# Reading a nanobody interface with a MepB domain protein

The nanobody covers a patch of strands and loops on a MepB domain containing protein from Bacteroidota. Aromatic and aliphatic side chains share this surface with acidic and basic ones.

Target sequence: METSTIWSANTIHKDLLEAKEQLYDTCNLDCTQPIAEAESADYGAYTFKINKQAVVYRVAKITPTKVGQFVTLWKRSEKGPIAPFEITDDIDLFIVSTRNDSHFGQFIFPKSVLHQKGILSDDKKEGKRAIRVYPPWDNTTSKQAQKTQQWQLDYFVTIPSDKPADLDLIKKLIP

Starting nanobody: EVQLVESGGGVVQPGGSLRLSCVASRIDFEESFMAWYRQTPGNQRDWLATILNDGTKYYADSVKGRFTVSRDNAKNTVYLQMNSLRPEDTALYYCRDENRQYWGQGTLVTVSS

This is the structural model for those sequences.
């Protein structure tokens, strides 16, 4: 298995390209060519694999009235409406890039975590079609936002990585 | 808690038009995904249209070209413009906040000659 897959750069969102160069290649991760989703291009929507794990990728956006960054996380159902992702989908990781001026990083969420937090659907409960993420540079003030930021930051890496612990986290999340 | 109130339903002849409104309260409407569904007795609710926070719109095939969803964030309101109405469009119409999964109470549309 080769770890030096070269991506066709002309059609890939710049944030994903930067993450590959500055994080995935640096950590010697085996990444397949990203495939753009038909919809959600404004949120940088791609699928690919890292070390044979299936990834759904998104880019979050800053919104003018709230702390944190908004990101869509939905799929089209067979009958047409947008729907939450399901725990039974063939997806292992959900990666969300965040950027604010000079700050850049990613959340790398295992499916089990998003399921535990009610974001993925199962046979008993409908998940969510969008979430708000709180990178470390966003100063949350409400109790709800602070609680959300607290668990989300367990899955966050700064790009380029500036902490040895980020590399340990990558090895844990993407074995 | 979220409250969604639909209005604008009524009786209309085939080929006619109606505009439904749904006013939302106690939500961050600017970040909401709003959708319209309809239901006939004994059936599940059918999805019709969704409008995302950024104005992106999706439609069920059965209404594409006849129905238009829109939103006015200043009024916390989502609309469904229904044109070229047919008797099979007779139903109870609901709006829904897709992110918080709240439903309105519904407004009745009857299409009959």
């Amino acid at each position: 298995m080769e770890t030096s897959t070269i991506w066709s750069a002309n059609t890939i969102h710049k944030d994903l390209l930067e993450a590959k160069e500055q994080l995935y290649d640096t950590c010697n991760l085996d990444c397949t060519q990203p495939i753009a989703e038909a919809e959600s291009a404004d949120y940088g929507a791609y699928t690919f694999k890292i070390n044979k794990q299936a990834v759904v990728y998104r880019v979050a956006k800053i919104t003018p009235t709230k702390v944190g960054q908004f990101v869509t996380l939905w799929k089209r159902s067979e009958k047409g409406p947008i729907a939450p992702f399901e725990i039974t989908d063939d997806i292992d990781l959900f990666i969300v890039s965040t950027r604010n001026d000079s700050h850049f990083g990613q959340f790398i969420f295992p499916k089990s975590v998003l399921h535990q937090k009610g974001i993925l659907s199962d046979d008993k409960k409908e998940g969510k079609r969008a979430i708000r993420v709180y990178p470390p540079w966003d100063n949350t003030t409400s109790k709800q936002a602070q609680k959300t930021q607290q668990w989300q930051l367990d899955y966050f890496v700064t790009i380029p990585s500036d902490k040895p612990a980020d590399l340990d986290l990558i090895k844990k999340l993407i074995p | 808690e979220v409250q969604l109130v639909e209005s604008g339903g009524g009786v209309v002849q085939p080929g006619g038009s109606l505009r439904l409104s749904c006013v939302a309260s106690r939500i961050d409407f600017e970040e909401s995904f709003m959708a319209w569904y309809r239901q006939t007795p004994g059936n599940q609710r059918d999805w019709l249209a969704t409008i995302l926070n950024d104005g992106t719109k999706y439609y069920a095939d059965s209404v594409k070209g006849r129905f238009t969803v829109s939103r006015d964030n200043a009024k916390n309101t989502v609309y469904l413009q229904m044109n070229s109405l047919r008797p099979e469009d007779t139903a109870l119409y609901y709006c829904r906040d897709e992110n918080r999964q709240y439903w309105g109470q519904g407004t009745l549309v009857t299409v009959s000659s």

The structures and binding effects here are plausible, but all are computed rather than measured.

Numbering is sequential along each chain, and residues belong to the binder unless marked as the target's. Each design mutates the incumbent, the best so far, beginning with the starting nanobody.

## Leu52Glu

Problem: How does Leu52Glu in CDR2 fare?

Solution: It comes out far behind in the prediction. Leucine only grazes target Trp74 and Ile82, and the mutant cannot be placed reliably. A charge probably suits these hydrophobic neighbours poorly.

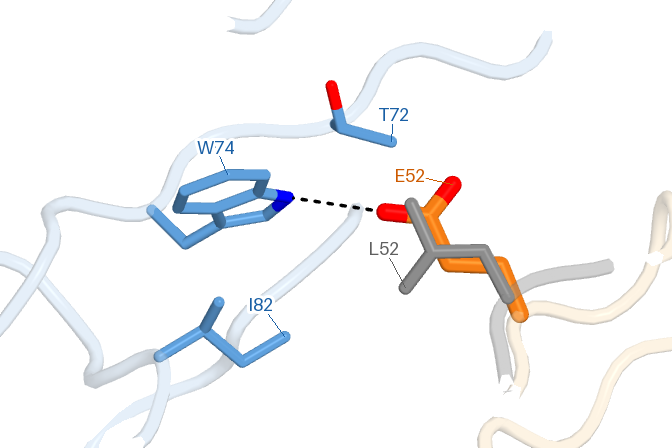
Leu52Glu beside target Thr72, Trp74 and Ile82, with the old side chain gray, the new one orange and target residues blue. Throughout, dashed lines are the polar contacts of just the one model drawn; the text counts only contacts that most of the models share.

## Leu52His

Problem: What does Leu52His do in the same place?

Solution: It is expected to reduce affinity, although histidine rests against target Trp74. Both replacements are more polar than leucine, suggesting a preference for a nonpolar residue.

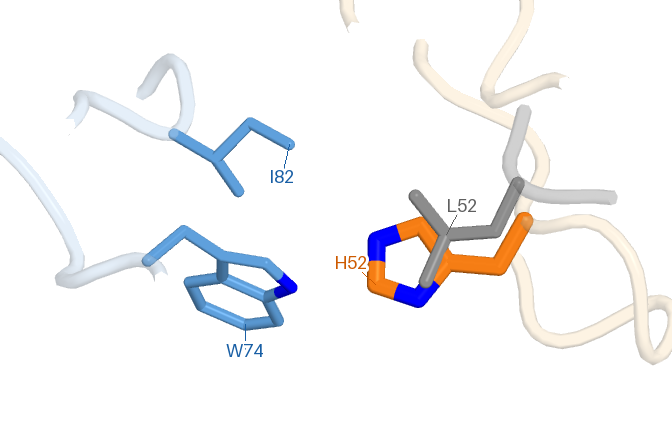
Leu52His beside target Trp74 and Ile82.

## Tyr58Arg/Asn99Val

Problem: What follows from Tyr58Arg/Asn99Val, in CDR2 and CDR3?

Solution: The design comes out behind in the prediction. Arg58 forms a salt bridge with target Glu39, but gives up tyrosine's packing on target Trp74 and Ile82 and approaches the positive target Arg76. Val99 loses a light touch on target Ala130.

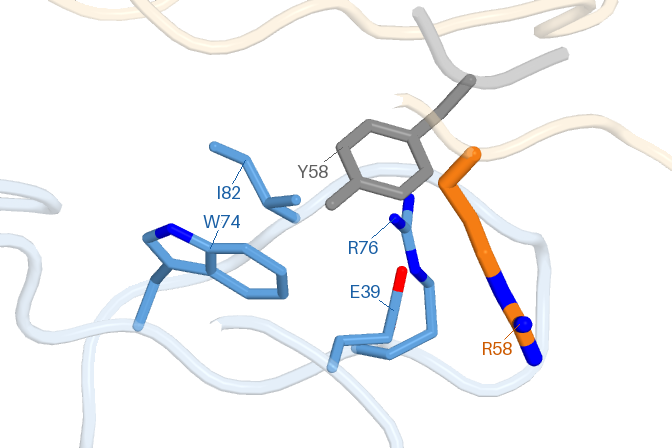
Tyr58Arg among target Glu39, Trp74, Arg76 and Ile82.

## Glu31Tyr/Arg100Gly

Problem: How does Glu31Tyr/Arg100Gly, in CDR1 and CDR3, compare?

Solution: It is expected to enhance affinity greatly and becomes the incumbent. Position 31 trades salt bridges with target Lys66 and Arg132 for packing on target Thr63 and Phe70, while Asp28 picks up the arginine. Position 100 makes no steady contact before or after, but either mutation could contribute.

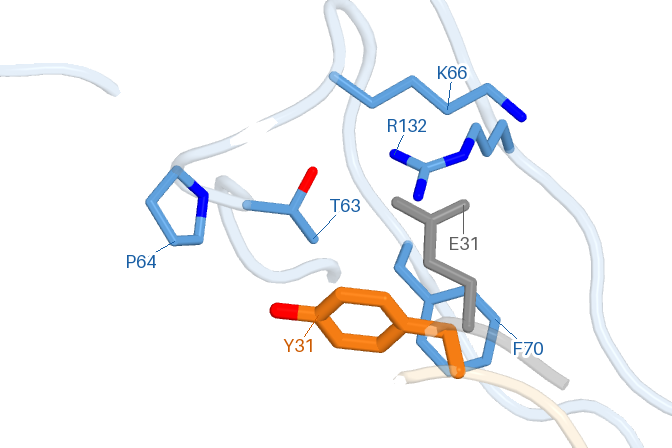
Glu31Tyr near target Thr63, Lys66, Phe70 and Arg132.

## Asp28Asn/Phe33Leu/Arg96Tyr

Problem: What happens with Asp28Asn/Phe33Leu/Arg96Tyr, spanning CDR1 and CDR3?

Solution: The prediction puts it far behind, with no dependable pose. The mutations remove the charges pairing Asp28 with target Lys66 and Arg132, and Arg96 with target Glu126, along with a well-packed ring. Their separate costs are unknown.

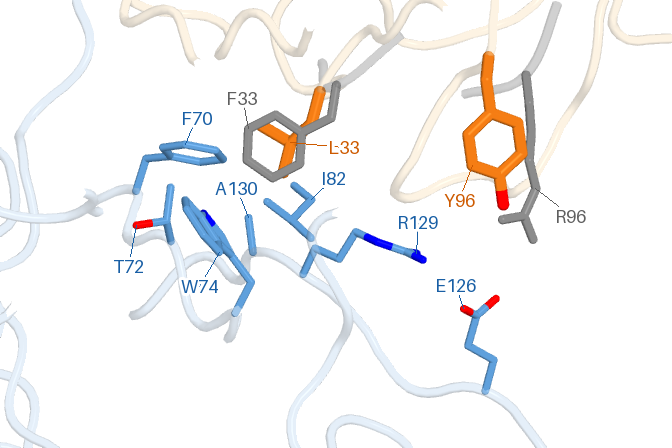
Phe33Leu/Arg96Tyr near target Phe70, Trp74, Ile82, Glu126 and Arg129.

## Tyr31Phe/Phe33Tyr/Asp54Glu

Problem: Where does Tyr31Phe/Phe33Tyr/Asp54Glu land?

Solution: It comes out behind in the prediction. Both rings keep their partners, and Glu54 in CDR2 escapes the like charge of target Asp42, though Asn99 loses packing on target Ala130. These contacts offer no clear explanation.

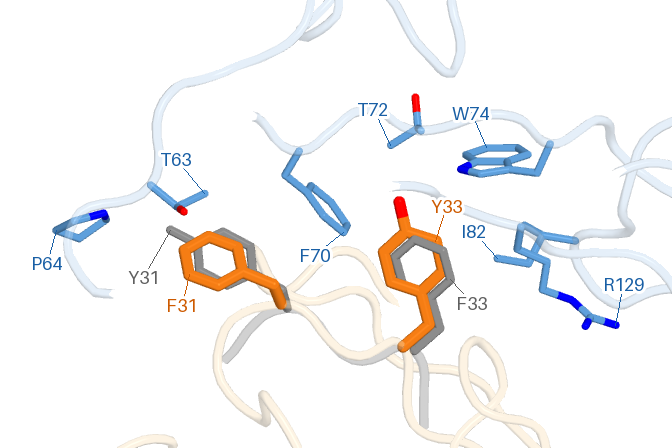
Tyr31Phe/Phe33Tyr near target Thr63, Phe70, Trp74 and Ile82.

## Tyr31Asp

Problem: Does Tyr31Asp, exchanging a ring for an acid, help or hurt?

Solution: It comes out ahead in the prediction and is carried forward. Asp31 leaves target Thr63, still touches target Phe70 and takes over the bridge to target Arg132 from Asp28. Framework Asp61 also pairs with target Lys79. A short acid apparently combines packing with charge pairing here.

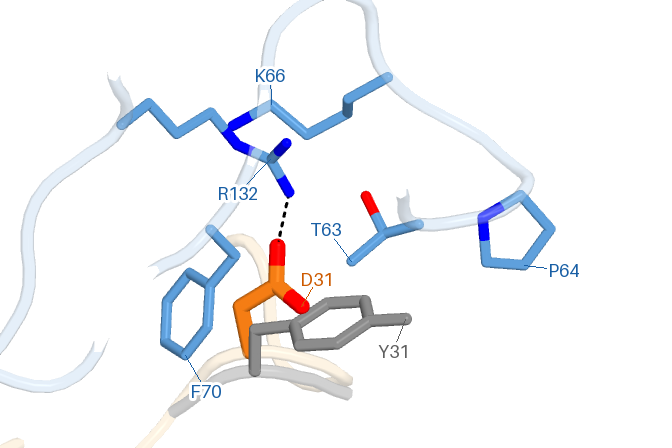
Tyr31Asp near target Thr63, Phe70 and Arg132.

## Arg96Lys

Problem: What is the effect of Arg96Lys in CDR3?

Solution: Reduced affinity is expected. Like arginine, lysine pairs with target Glu126 and sits near target Arg129. Charge alone does not explain the difference, so arginine's shape may matter.

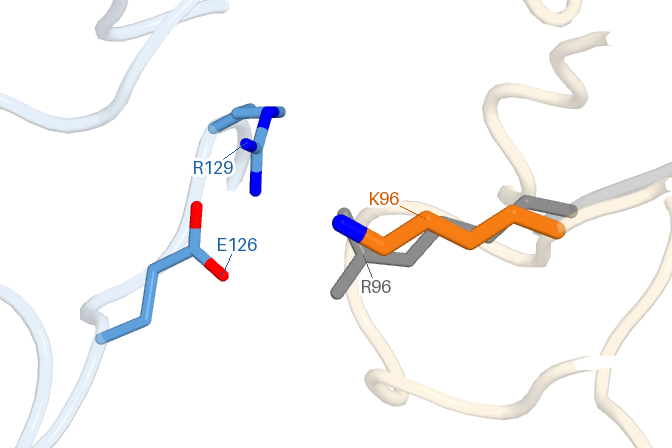
Arg96Lys beside target Glu126 and Arg129.

## Asp31Tyr/Asp54Met/Tyr58Phe

Problem: How does Asp31Tyr/Asp54Met/Tyr58Phe fare?

Solution: It falls behind in the prediction. Met54 packs against target Asp42 and Tyr43, but Tyr31 gives up the bridge to target Arg132, and Phe58 loses target Glu39. The missing hydroxyl at 58 may contribute, though it is not tested alone.

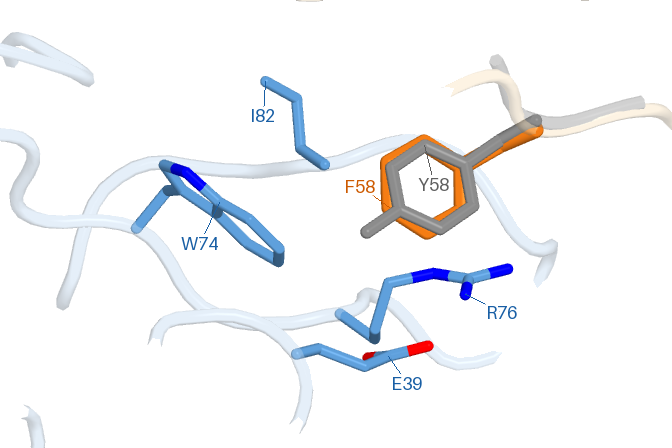
Tyr58Phe among target Glu39, Trp74, Arg76 and Ile82.

## Phe33Val

Problem: What does Phe33Val do in CDR1?

Solution: It is expected to reduce affinity. Phenylalanine reaches target Phe70, Trp74, Ile82, Arg129 and Ala130, whereas valine retains only the arginine. It is probably too short for this site.

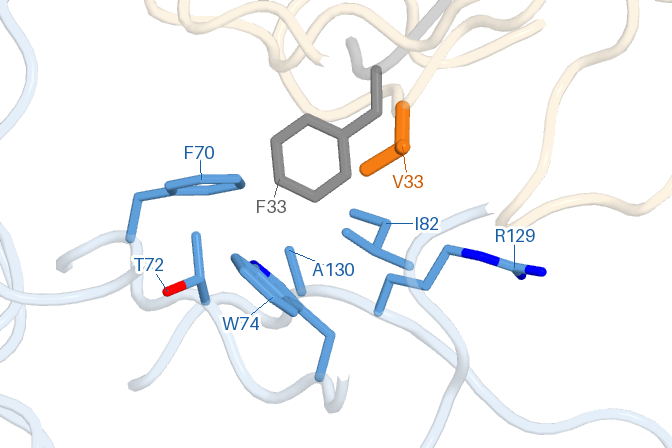
Phe33Val facing target Phe70, Trp74, Ile82 and Arg129.

## Asn53Asp

Problem: How does Asn53Asp in CDR2 compare with the incumbent?

Solution: It comes out far behind in the prediction. Either residue merely brushes target Tyr43 and Phe70, while Leu52 and Asp61 lose contacts in the mutant. Stripping water from an unpaired charge could be costly, but the local contacts leave the cause open.

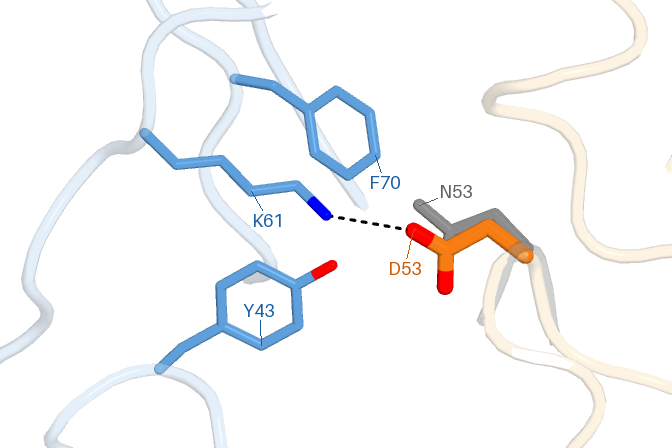
Asn53Asp near target Tyr43, Lys61 and Phe70.

## Tyr58Lys

Problem: What follows from Tyr58Lys?

Solution: Affinity is expected to fall. Lysine pairs with target Glu39 and still lies against target Trp74 and Ile82. As with arginine at this position, repulsion from target Arg76 may offset the salt bridge.

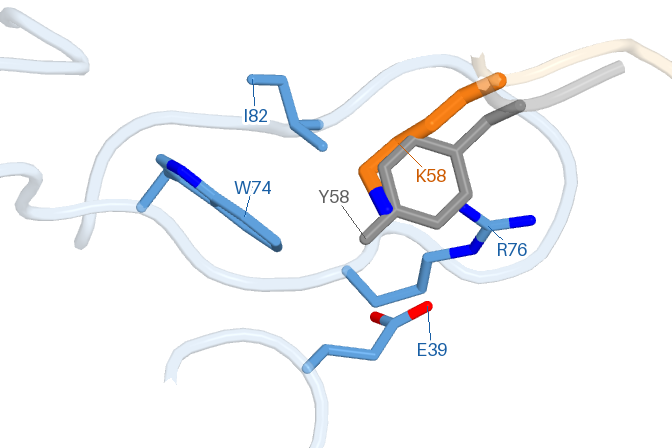
Tyr58Lys among target Glu39, Trp74, Arg76 and Ile82.

## Phe33Tyr/Tyr58Asn

Problem: Does Phe33Tyr/Tyr58Asn help or hurt?

Solution: The pair comes out behind in the prediction. Tyr33 keeps the ring's contacts, but Asn58 loses target Glu39, Trp74 and Ile82 and scarcely reaches target Arg76. Lost packing is a plausible cause, though the new hydroxyl at 33 could also matter.

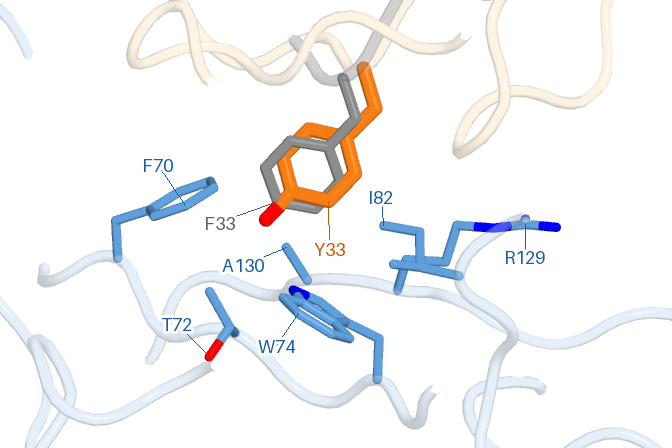
Phe33Tyr facing target Phe70, Trp74, Ile82 and Arg129.

## Asn99Asp/Gln101Asn

Problem: What happens with Asn99Asp/Gln101Asn in CDR3?

Solution: It is expected to reduce affinity sharply. In the incumbent, Asn99 hydrogen-bonds to the backbone of target Arg129 and Ala130, and Gln101 to that of target Glu126 and Gly127. These bonds vanish as the pose shifts, and Asp99 takes target Lys66 and Arg132 from the CDR1 acids. The new salt bridges thus replace existing ones.

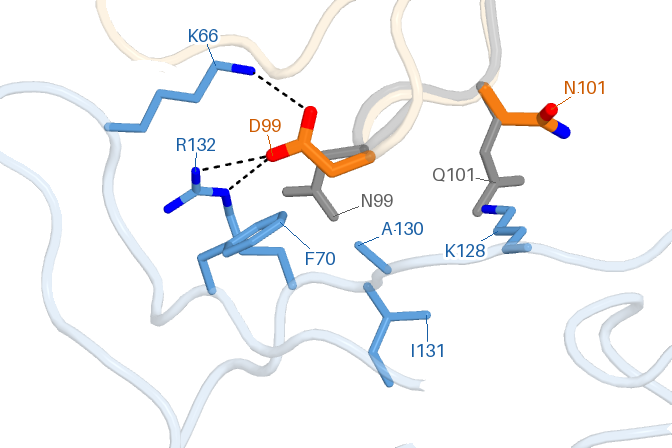
Asn99Asp/Gln101Asn near target Lys66, Phe70, Lys128 and Arg132, with the old binder laid onto the new pose.

## Asp31Tyr/Phe33Leu/Gln101His

Problem: Where does Asp31Tyr/Phe33Leu/Gln101His land?

Solution: It comes out ahead in the prediction and becomes the incumbent. Tyr31 packs against target Thr63 and Phe70, returning target Arg132 to Asp28. Of the ring's partners, Leu33 keeps only target Ile82 and Arg129.

His101 retains packing on target Glu126 and the bond to the backbone of target Gly127, while Asn99 gains a backbone hydrogen bond to target Lys128. CDR3 may sit better, but no mutation can take sole credit.

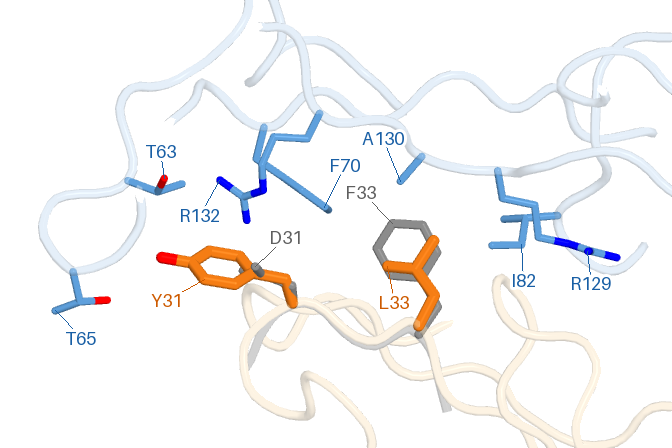
Asp31Tyr/Phe33Leu near target Thr63, Phe70, Ile82, Arg129 and Arg132.

## Leu33Ala/Asp54Gly/Tyr59Phe

Problem: How does Leu33Ala/Asp54Gly/Tyr59Phe fare?

Solution: It trails far behind in the prediction and finds no reliable pose. Alanine probably cannot span target Ile82 and Arg129 as leucine does, and glycine may loosen CDR2. Tyr59 has no steady target contact to lose.

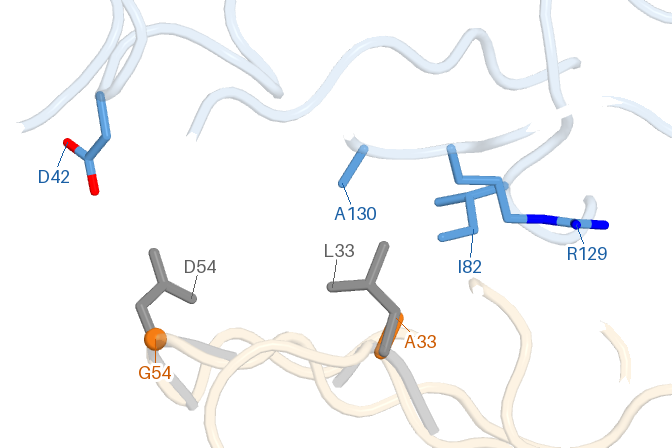
Leu33Ala/Asp54Gly near target Asp42, Ile82 and Arg129, with the variant laid onto the earlier pose.

## Tyr31Leu/Arg96Leu

Problem: What is the effect of Tyr31Leu/Arg96Leu?

Solution: A large reduction in affinity is expected. Leu31 still covers target Thr63 and Phe70, but Leu96 has no steady partner. The lost bridge to target Glu126 is the likelier cause, though it is not isolated.

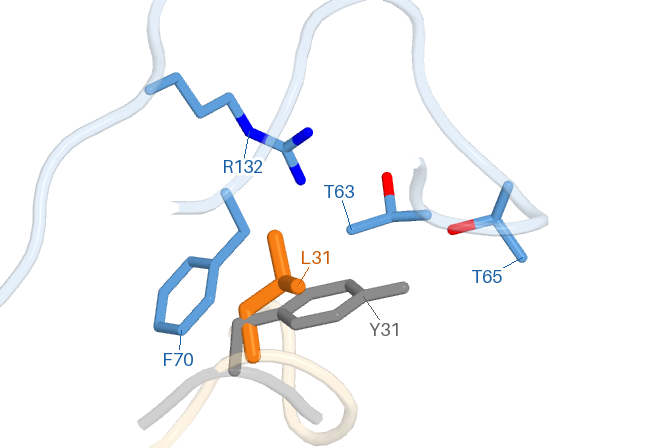
Tyr31Leu near target Thr63, Phe70 and Arg132.

## Tyr31Arg/Leu33Ile/Tyr59Gln

Problem: How does Tyr31Arg/Leu33Ile/Tyr59Gln compare?

Solution: It comes out behind in the prediction. Ile33 keeps leucine's partners, and Gln59 grazes target Lys79. Arg31 keeps the packing and hydrogen-bonds to target Thr65, but approaches target Arg132, which loses its bridge to Asp28. Repulsion may contribute.

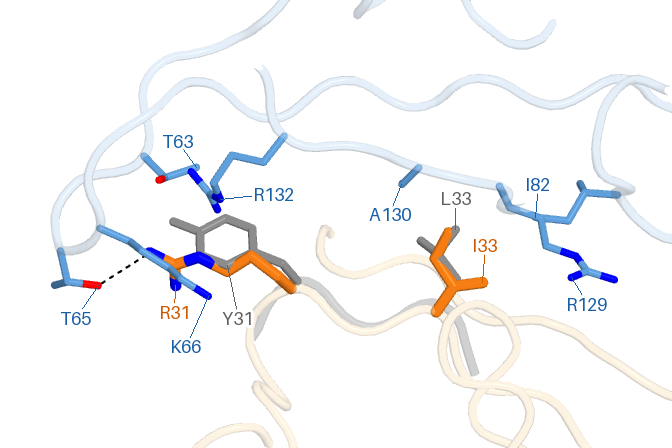
Tyr31Arg/Leu33Ile near target Thr65, Ile82, Arg129 and Arg132.

## What this target wants

The best design carries Glu31Tyr/Phe33Leu/Arg100Gly/Gln101His. It comes out far ahead of the start in the prediction, with a confidently modelled interface.

Final sequence: EVQLVESGGGVVQPGGSLRLSCVASRIDFEYSLMAWYRQTPGNQRDWLATILNDGTKYYADSVKGRFTVSRDNAKNTVYLQMNSLRPEDTALYYCRDENGHYWGQGTLVTVSS

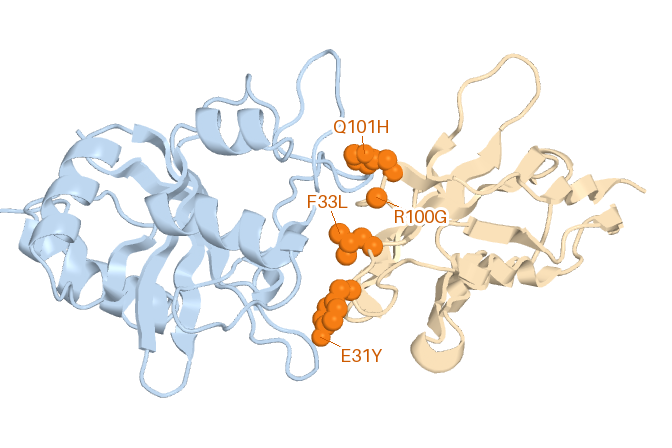
The final complex, with the target pale blue, the binder pale orange and side chains that differ from the start as orange spheres.

In CDR1, the predictions favor an acid, at 28 or 31, within reach of target Arg132, with Asp28 also pairing with target Lys66. Position 31 accepts tyrosine or aspartate against target Phe70, and aspartate leads in the direct comparison. Position 33 appears to need a sizeable hydrophobic residue against target Ile82 and Arg129: phenylalanine, or leucine in the final combination.

In CDR2, they favor nonpolar Leu52, neutral Asn53 and Tyr58, which spans target Glu39, Trp74, Arg76 and Ile82. In CDR3, they favor Arg96 opposite target Glu126, with Asn99 and histidine or glutamine at 101 bonding to the target's backbone.

The predictions argue against acids at 52 or 53, small residues at 33, positive charge at 58, and combinations that strip the charge from 96 or sacrifice the CDR3 hydrogen bonds.